Nanobody substitutions against a YokU family protein

We begin with a nanobody of 117 residues, modelled with its CDR2 and CDR3 loops resting against the target, a YokU family protein from Bacillales. Every structure and every change in binding we discuss is a computed prediction, not a measurement.

The target is: MGHNELKICEWCEEKTASPFSSDVYWELPDGSRAIQITHVPGLRCSRCDMEYQEELVINEIEDQLMLIDTRAIDKEIEYNNLMAIPRLLKKNYFRF

The starting design is: QLQLVESGGGLVQAGGSMRLSCAASGFIGNYGLGWHRQAPGKQRELVAKIRYESTRYGDSVKGRFTISRDNTKNTVYLQMNSLKVEDTAVYYCAAETMYNGRFRSYWGQGTQVTVSS

The two are predicted to dock like this:
């Protein structure tokens, strides 16, 4: 792990972004409500204070939220717990 | 949906000054705000942007232009000094926010700035 490696910030374009665990609000795919996802892996820029997630993490959250039953989620859930929720059987529709 | 309306453009002689304003339809304190410009036949380019205390300027305007904002008036400004003919362009106000991890951008309709020699 390159814990001293800085990345280019997606907003200010300076090489000042580093790993950061953040809490984010995320609107559910059906638009009914938002939840807080805590401890999401991401980056923080020390120059402009931008906190964000890389595209892989964003895509995984989007995919997970599309494929699980969200009715049991309270107003918040930790990222690892969100990713651990079993997906609905409709993903099995094309697995044979 | 955030709406942005630019004003303050027009004709100015080279060496002169002009201030652009951009009125937003709602609170802008959480947004990255900026000005871009597009000259005829050229691609749109960054002029200035601001987020919290951090500012960034395009190389061609650095030292001459200043971006600022007034969150109580939901307004962002561009002060343009020592104007050159090369600054002639349509100037666009932009606001950026994060929505479900992705940038969302809002743009104004643009205001013409024409610098004559």
């Amino acid at each position: 792990m390159g814990h001293n490696e800085l990345k280019i910030c997606e907003w200010c374009e300076e090489k000042t972004a580093s790993p950061f665990s953040s809490d984010v609000y995320w609107e559910l795919p059906d638009g009914s409500r938002a939840i807080q996802i805590t401890h999401v892996p991401g980056l923080r820029c020390s120059r402009c204070d931008m906190e964000y997630q890389e595209e892989l993490v964003i895509n995984e959250i989007e995919d997970q939220l599309m494929l699980i039953d969200t009715r049991a989620i309270d107003k918040e859930i930790e990222y690892n717990n969100l990713m651990a929720i079993p997906r609905l059987l409709k993903k099995n529709y094309f697995r044979f | 949906q955030l709406q942005l309306v630019e004003s303050g453009g027009g004709l100015v002689q080279a060496g002169g000054s002009m201030r652009l304003s951009c009125a937003a339809s709602g609170f802008i304190g959480n947004y990255g705000l900026g000005w871009h410009r597009q000259a005829p036949g050229k691609q749109r380019e960054l002029v200035a942007k601001i987020r919290y205390e951090s500012t960034r300027y395009g190389d061609s305007v650095k030292g001459r232009f200043t971006i600022s904002r007034d969150n109580t008036k939901n307004t962002v400004y561009l002060q343009m000094n020592s104007l050159k003919v090369e600054d002639t362009a349509v100037y666009y106000c932009a606001a950026e926010t994060m929505y479900n991890g992705r940038f969302r951008s809002y743009w104004g309709q643009g205001t013409q700035v024409t610098v004559s020699s």

Numbering runs sequentially along each chain, without an antibody scheme. In CDR2, the binder's K49 and R51 lie against target W11, while R56 pairs with target E14. From CDR3, E96 and F103 also meet W11, and M98 touches target M50 and Y52. Further along that loop, Y99 and N100 hold target E27, and R102 reaches a target helix at I58, N59 and E62. Each round makes substitutions in the current lead, the best design so far.

Round 1 is Y52L/R56H/F103Y. The binder's Y52 only grazes target C48, R56 has its salt bridge and a hydrogen bond to the backbone of target C12, and F103 rests on target W11 and M50. With these three, the modelled complex seems more loosely bound, so we keep the starting design. No reliable pose emerges, and this round alone cannot apportion the blame.

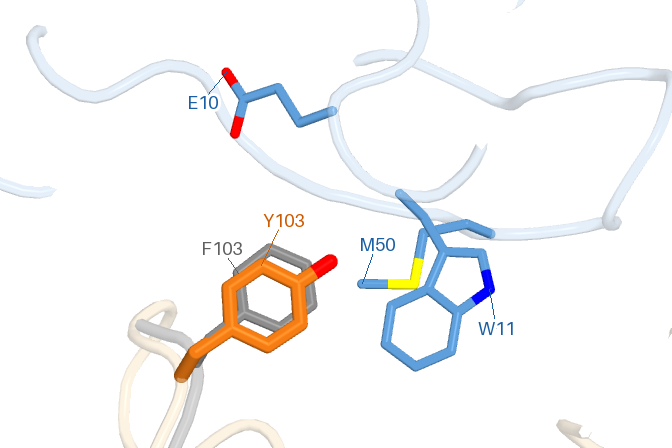
F103Y beside target E10, W11 and M50, with the old side chain gray, the new one orange and target residues blue. Dashes in these pictures mark polar contacts in a single prediction; some don't hold up in repeat predictions, and the text doesn't count them.

Round 2 is R51D/S54T/R104L. R51 lies against target W11 and M50 and hydrogen bonds to the backbone of C48 and D49; S54 touches target C48, and R104 has no steady partner. The variant shows far poorer predicted binding, and its placement is uncertain. A short, negative aspartate could hardly replace arginine's reach and hydrogen bond donors, but the other substitutions may matter too.

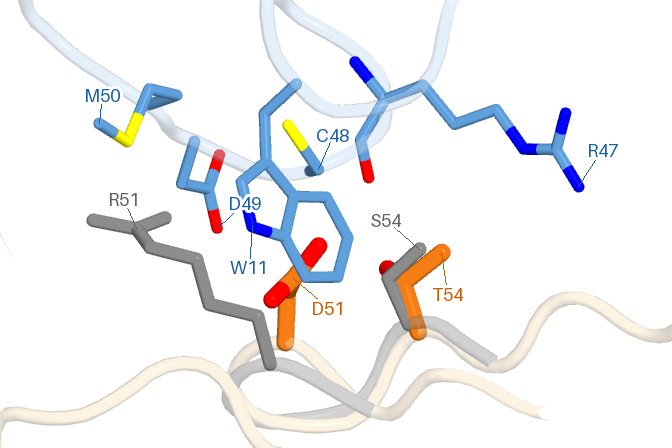
R51D and S54T, laid onto the earlier design's pose, near target W11, C48, D49 and M50.

Round 3 is F103L, replacing the ring that rests on target W11 and M50. Under F103L, the computed affinity moves sharply downward. We have no trustworthy pose to inspect, but leucine is also hydrophobic, which suggests that this spot needs the size or flat shape of phenylalanine.

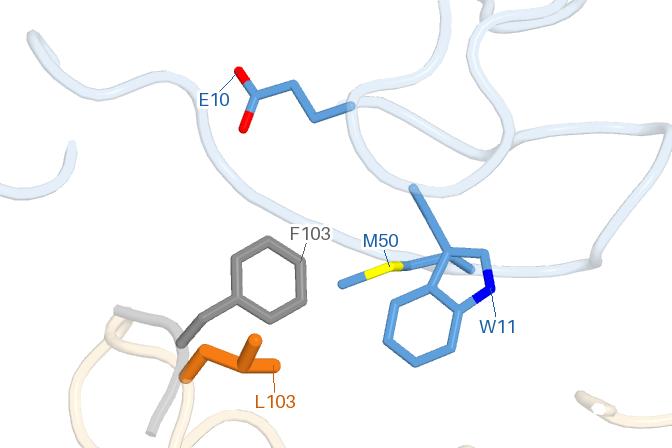
F103L beside target E10, W11 and M50.

Round 4 is G101N, at a CDR3 glycine that just brushes target W26, Q53 and I58. With G101N, the predicted complex seems much more loosely bound. Its geometry is unresolved; perhaps asparagine crowds the target close to the loop's backbone without gaining a useful contact.

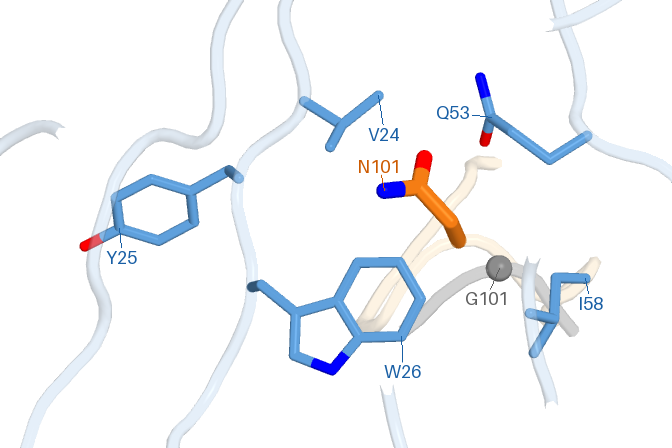
G101N among target V24, Y25, W26, Q53 and I58.

Round 5 is R56I. The arginine bonds to the backbone of target C12 and pairs with E14, and it also sits near the target's positive R47. The R56I variant shows better predicted binding and becomes the current lead. Isoleucine settles against target W11 and C12. Nonpolar contact, together with relief from charge repulsion, probably outweighs the lost polar bonds, since a surface salt bridge often gains little over contact with water.

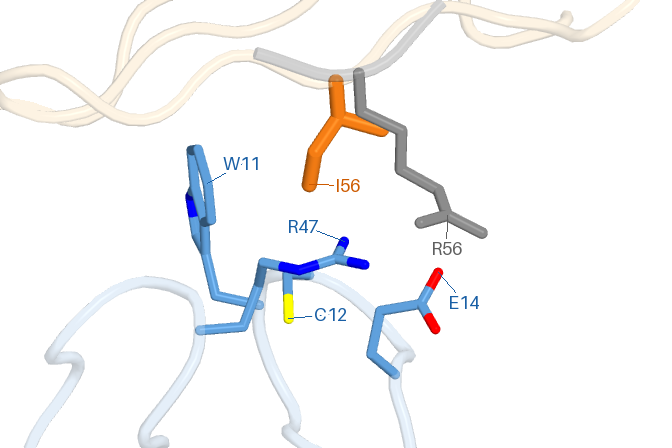
R56I with target W11, C12, E14 and R47.

Round 6 is I56T/Y99I/N100G. I56 touches target W11 and C12, Y99 lies against and hydrogen bonds to target E27, and N100 contacts target W26 and E27, bonding to the latter's backbone. Under these substitutions, the expected affinity falls steeply, leaving no dependable pose. Three contacting side chains shrink at once, and any of them could be responsible.

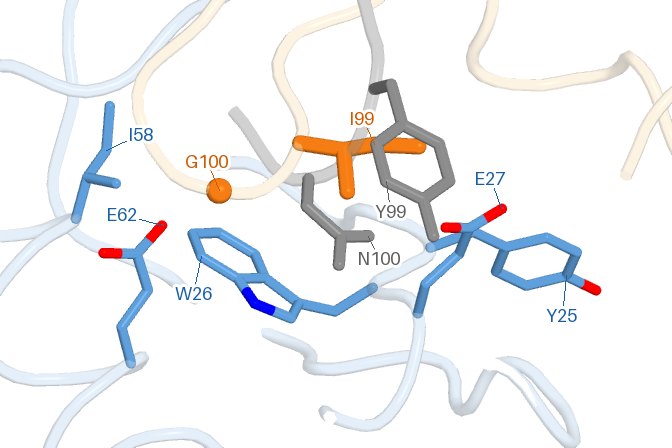
N100G and Y99I near target Y25, W26 and E27.

Round 7 is N100V alone, at the asparagine that meets target W26 and the E27 backbone. With N100V, the modelled complex seems far more loosely bound. The binder cannot be placed with confidence. Valine is similar in size but has no side-chain hydrogen bonding, and its branching may also strain the loop.

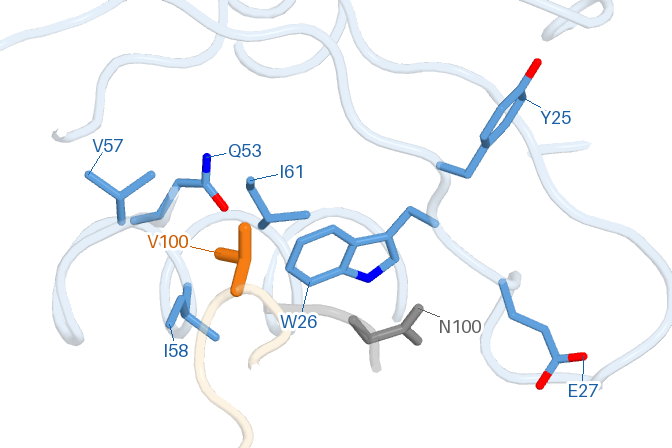
N100V, laid onto the earlier design's pose, near target Y25, W26, E27 and Q53.

Round 8 is N100R, replacing that same partner of target W26 and E27 with a long, positive side chain. The N100R variant shows much poorer predicted binding, again without a settled pose. An acidic neighbor on the target is apparently not enough, and the position more likely depends on asparagine's short reach and particular geometry.

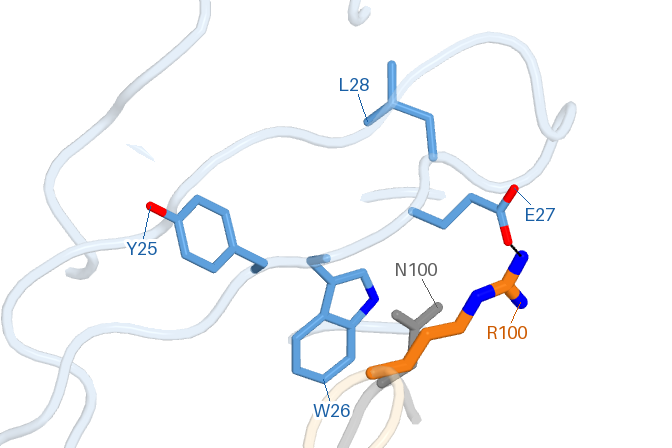
N100R beside target Y25, W26, E27 and L28.

Round 9 is F103Y by itself. In the current lead, F103 touches target E10, W11 and M50. Under F103Y, the computed affinity moves far downward. No clear pose shows why, but the added hydroxyl may lack room or a bonding partner. Taken with leucine, this suggests a close fit around phenylalanine.

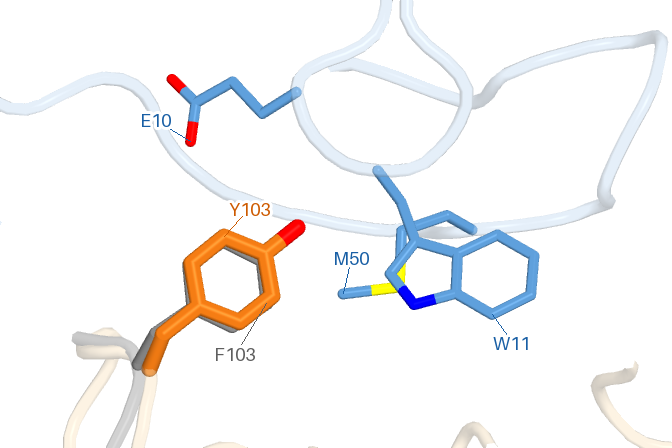
F103Y with target E10, W11 and M50.

Round 10 is G101Q, at the glycine lying lightly against target W26, Q53 and I58. With G101Q, the predicted complex seems about as tightly bound, and the current lead keeps glycine. Glutamine contacts those three residues and target V24, and hydrogen bonds to Q53, while binder R102 adds packing against target E62. Being longer than asparagine may let it reach contacts that just repay the cost of fitting a side chain here.

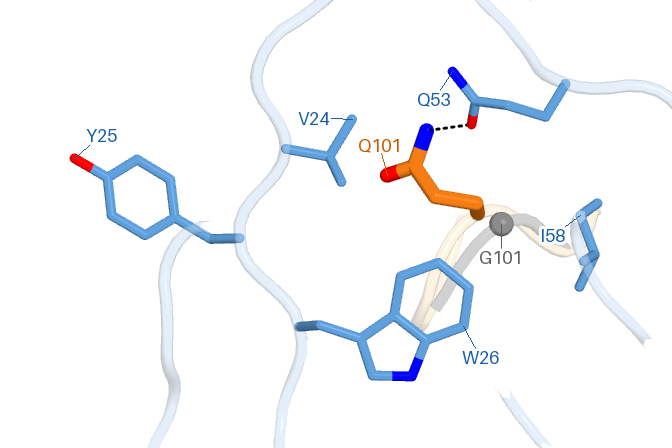
G101Q among target V24, Y25, W26, Q53 and I58.

Round 11 is M98I, at a methionine that now leans on the target's Y52. The M98I variant shows better computed binding, so the current lead carries R56I/M98I. Isoleucine touches the same tyrosine, and binder I56 loses its contact with target W11, so the contacts do not explain the gain. Possibly a stiffer side chain gives up less freedom on binding.

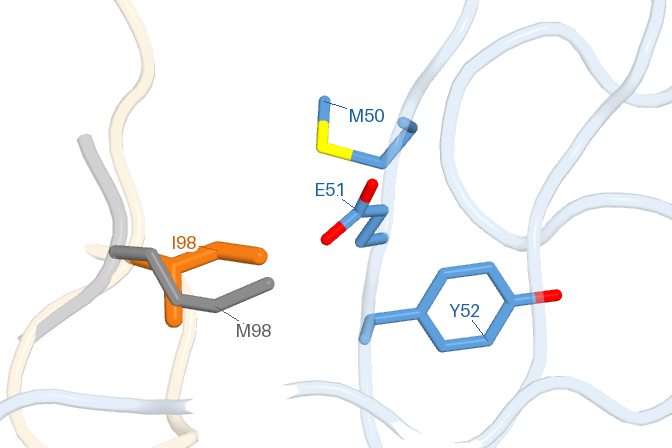
M98I beside target M50, E51 and Y52.

Round 12 is G101R, again where glycine skims target W26, Q53 and I58. Under G101R, the predicted affinity drops a long way, and the pose is uncertain. Since glutamine is tolerated and the smaller asparagine is not, size alone cannot be the rule. Arginine's charge or bulky tip may suit this partly nonpolar patch poorly.

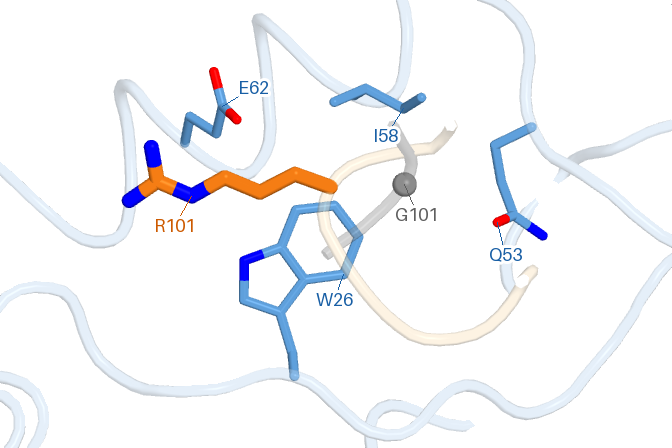
G101R near target W26, Q53, I58 and E62.

Round 13 is L33M/Y52D/E96F. L33, in CDR1, grazes target W11, the binder's Y52 grazes target C48, and E96 hydrogen bonds to W11. With these substitutions, the modelled complex seems far more tightly bound, and all three join the current lead. F96 now lies against W11, M33 still hardly reaches it, and D52 has no steady partner.

Elsewhere, binder H36 gains a hydrogen bond to target E13, and binder K49 gains a salt bridge to E13 and a bond to the target's E10 backbone. Binder R51, S54 and I98 lose contacts with target D49, C48 and Y52, respectively. Covering a tryptophan with an aromatic ring in place of a charge is a plausible source of the gain, but no variant isolates it.

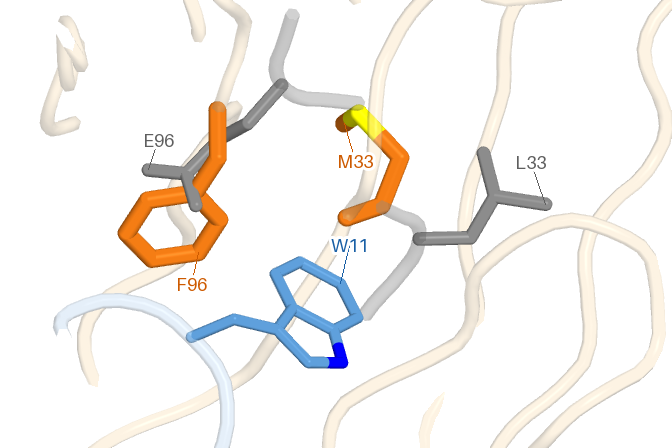
E96F and L33M around target W11.

Round 14 is Y99I, at the tyrosine that rests on and hydrogen bonds to target E27. The Y99I variant shows far poorer predicted binding. Isoleucine makes no lasting contact with the target, presumably because it lacks both the ring's reach and its hydroxyl.

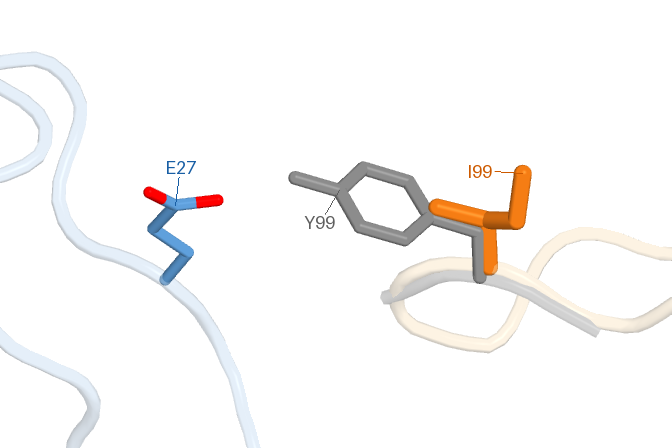
Y99I beside target E27.

Round 15 is I98K, where isoleucine now sits against target M50. Under I98K, the expected affinity moves strongly downward. Lysine keeps that contact and bonds to the backbone of target E51, and binder F103 regains M50. However, hydrogen bonds from binder H36, K49 and G101 to target E13, E10 and Q53, respectively, disappear. The local gain seems to come at the expense of the wider fit.

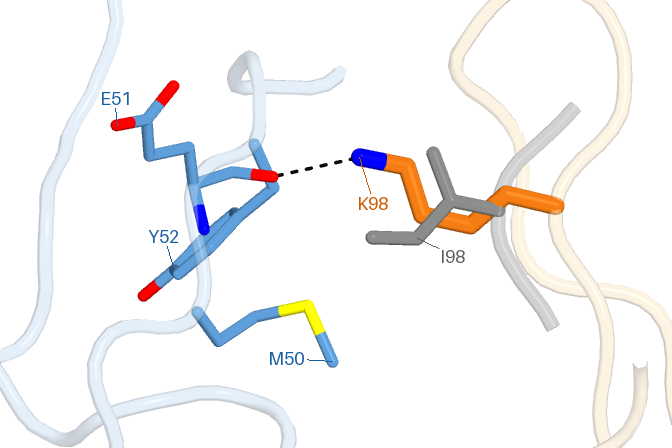
I98K with target M50, E51 and Y52.

Round 16 is I56V, trimming one carbon from a side chain that touches target W11 and C12 in the current lead. With I56V, the computed complex seems much more loosely bound. Valine reaches only C12, and binder K49 loses its bonds to target E10 and E13. That extra carbon may help seat CDR2 around W11, although round 11 shows that losing the W11 contact is not always decisive.

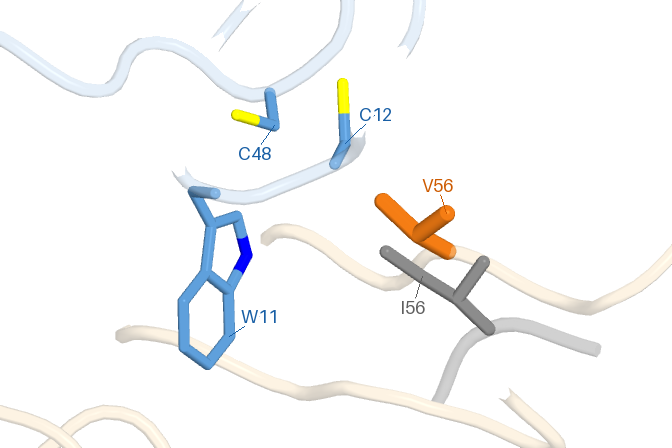
I56V near target W11, C12 and C48.

Round 17 is R51G/I98Y/N100L. R51 contacts target W11, M50 and the C48 backbone, I98 touches target M50, and N100 meets target W26 and the E27 backbone. This variant shows far poorer predicted binding. G51 and L100 scarcely reach the target, and binder Y99 lets go of E27. Y98 keeps M50 and adds target E51, and binder R104 pairs with target E62, but such gains apparently cannot cover the losses. We cannot separate the three effects.

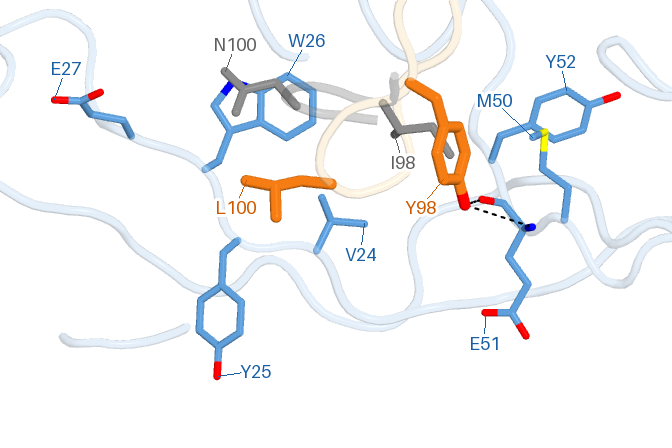
I98Y and N100L with target W26, E27, M50, E51 and Y52.

The best design overall is therefore the one from round 13. It carries L33M/Y52D/R56I/E96F/M98I, has a confidently modelled interface, and is predicted to bind far better than the start.

Its sequence is: QLQLVESGGGLVQAGGSMRLSCAASGFIGNYGMGWHRQAPGKQRELVAKIRDESTIYGDSVKGRFTISRDNTKNTVYLQMNSLKVEDTAVYYCAAFTIYNGRFRSYWGQGTQVTVSS

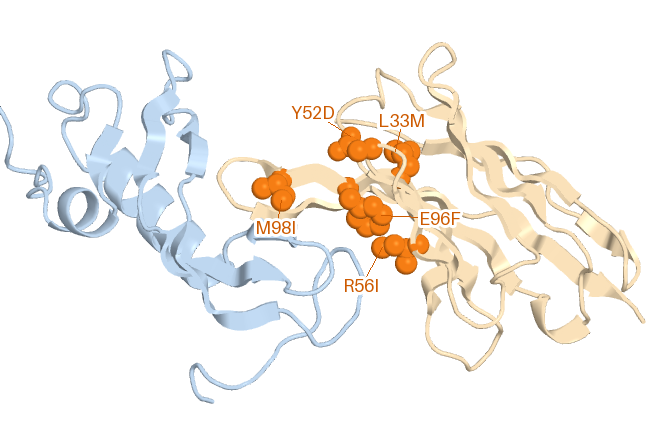
The whole final complex, with the target pale blue, the binder pale orange and side chains that differ from the start as orange spheres.

So what does this target want? The predictions favor surrounding its W11 with well-fitted side chains: isoleucine at binder position 56, phenylalanine at 103, and the long K49 and R51, which also bond to the target's backbone. Phenylalanine at 96 joins that cluster, though its support comes only in company with M33 and D52. Nearby, target E13 is met by binder K49 and the framework's H36 and L46.

Along CDR3, the predictions favor isoleucine at 98 against target M50, tyrosine at 99 and asparagine at 100 for the target strand bearing W26 and E27, and glycine or glutamine at 101. Binder R102, never varied here, pairs with target E55 and E62. The substitutions to avoid include lysine at 98, isoleucine at 99, valine or arginine at 100, and asparagine or arginine at 101. Even conservative swaps, valine at 56 and leucine or tyrosine at 103, are predicted to cost a great deal of binding.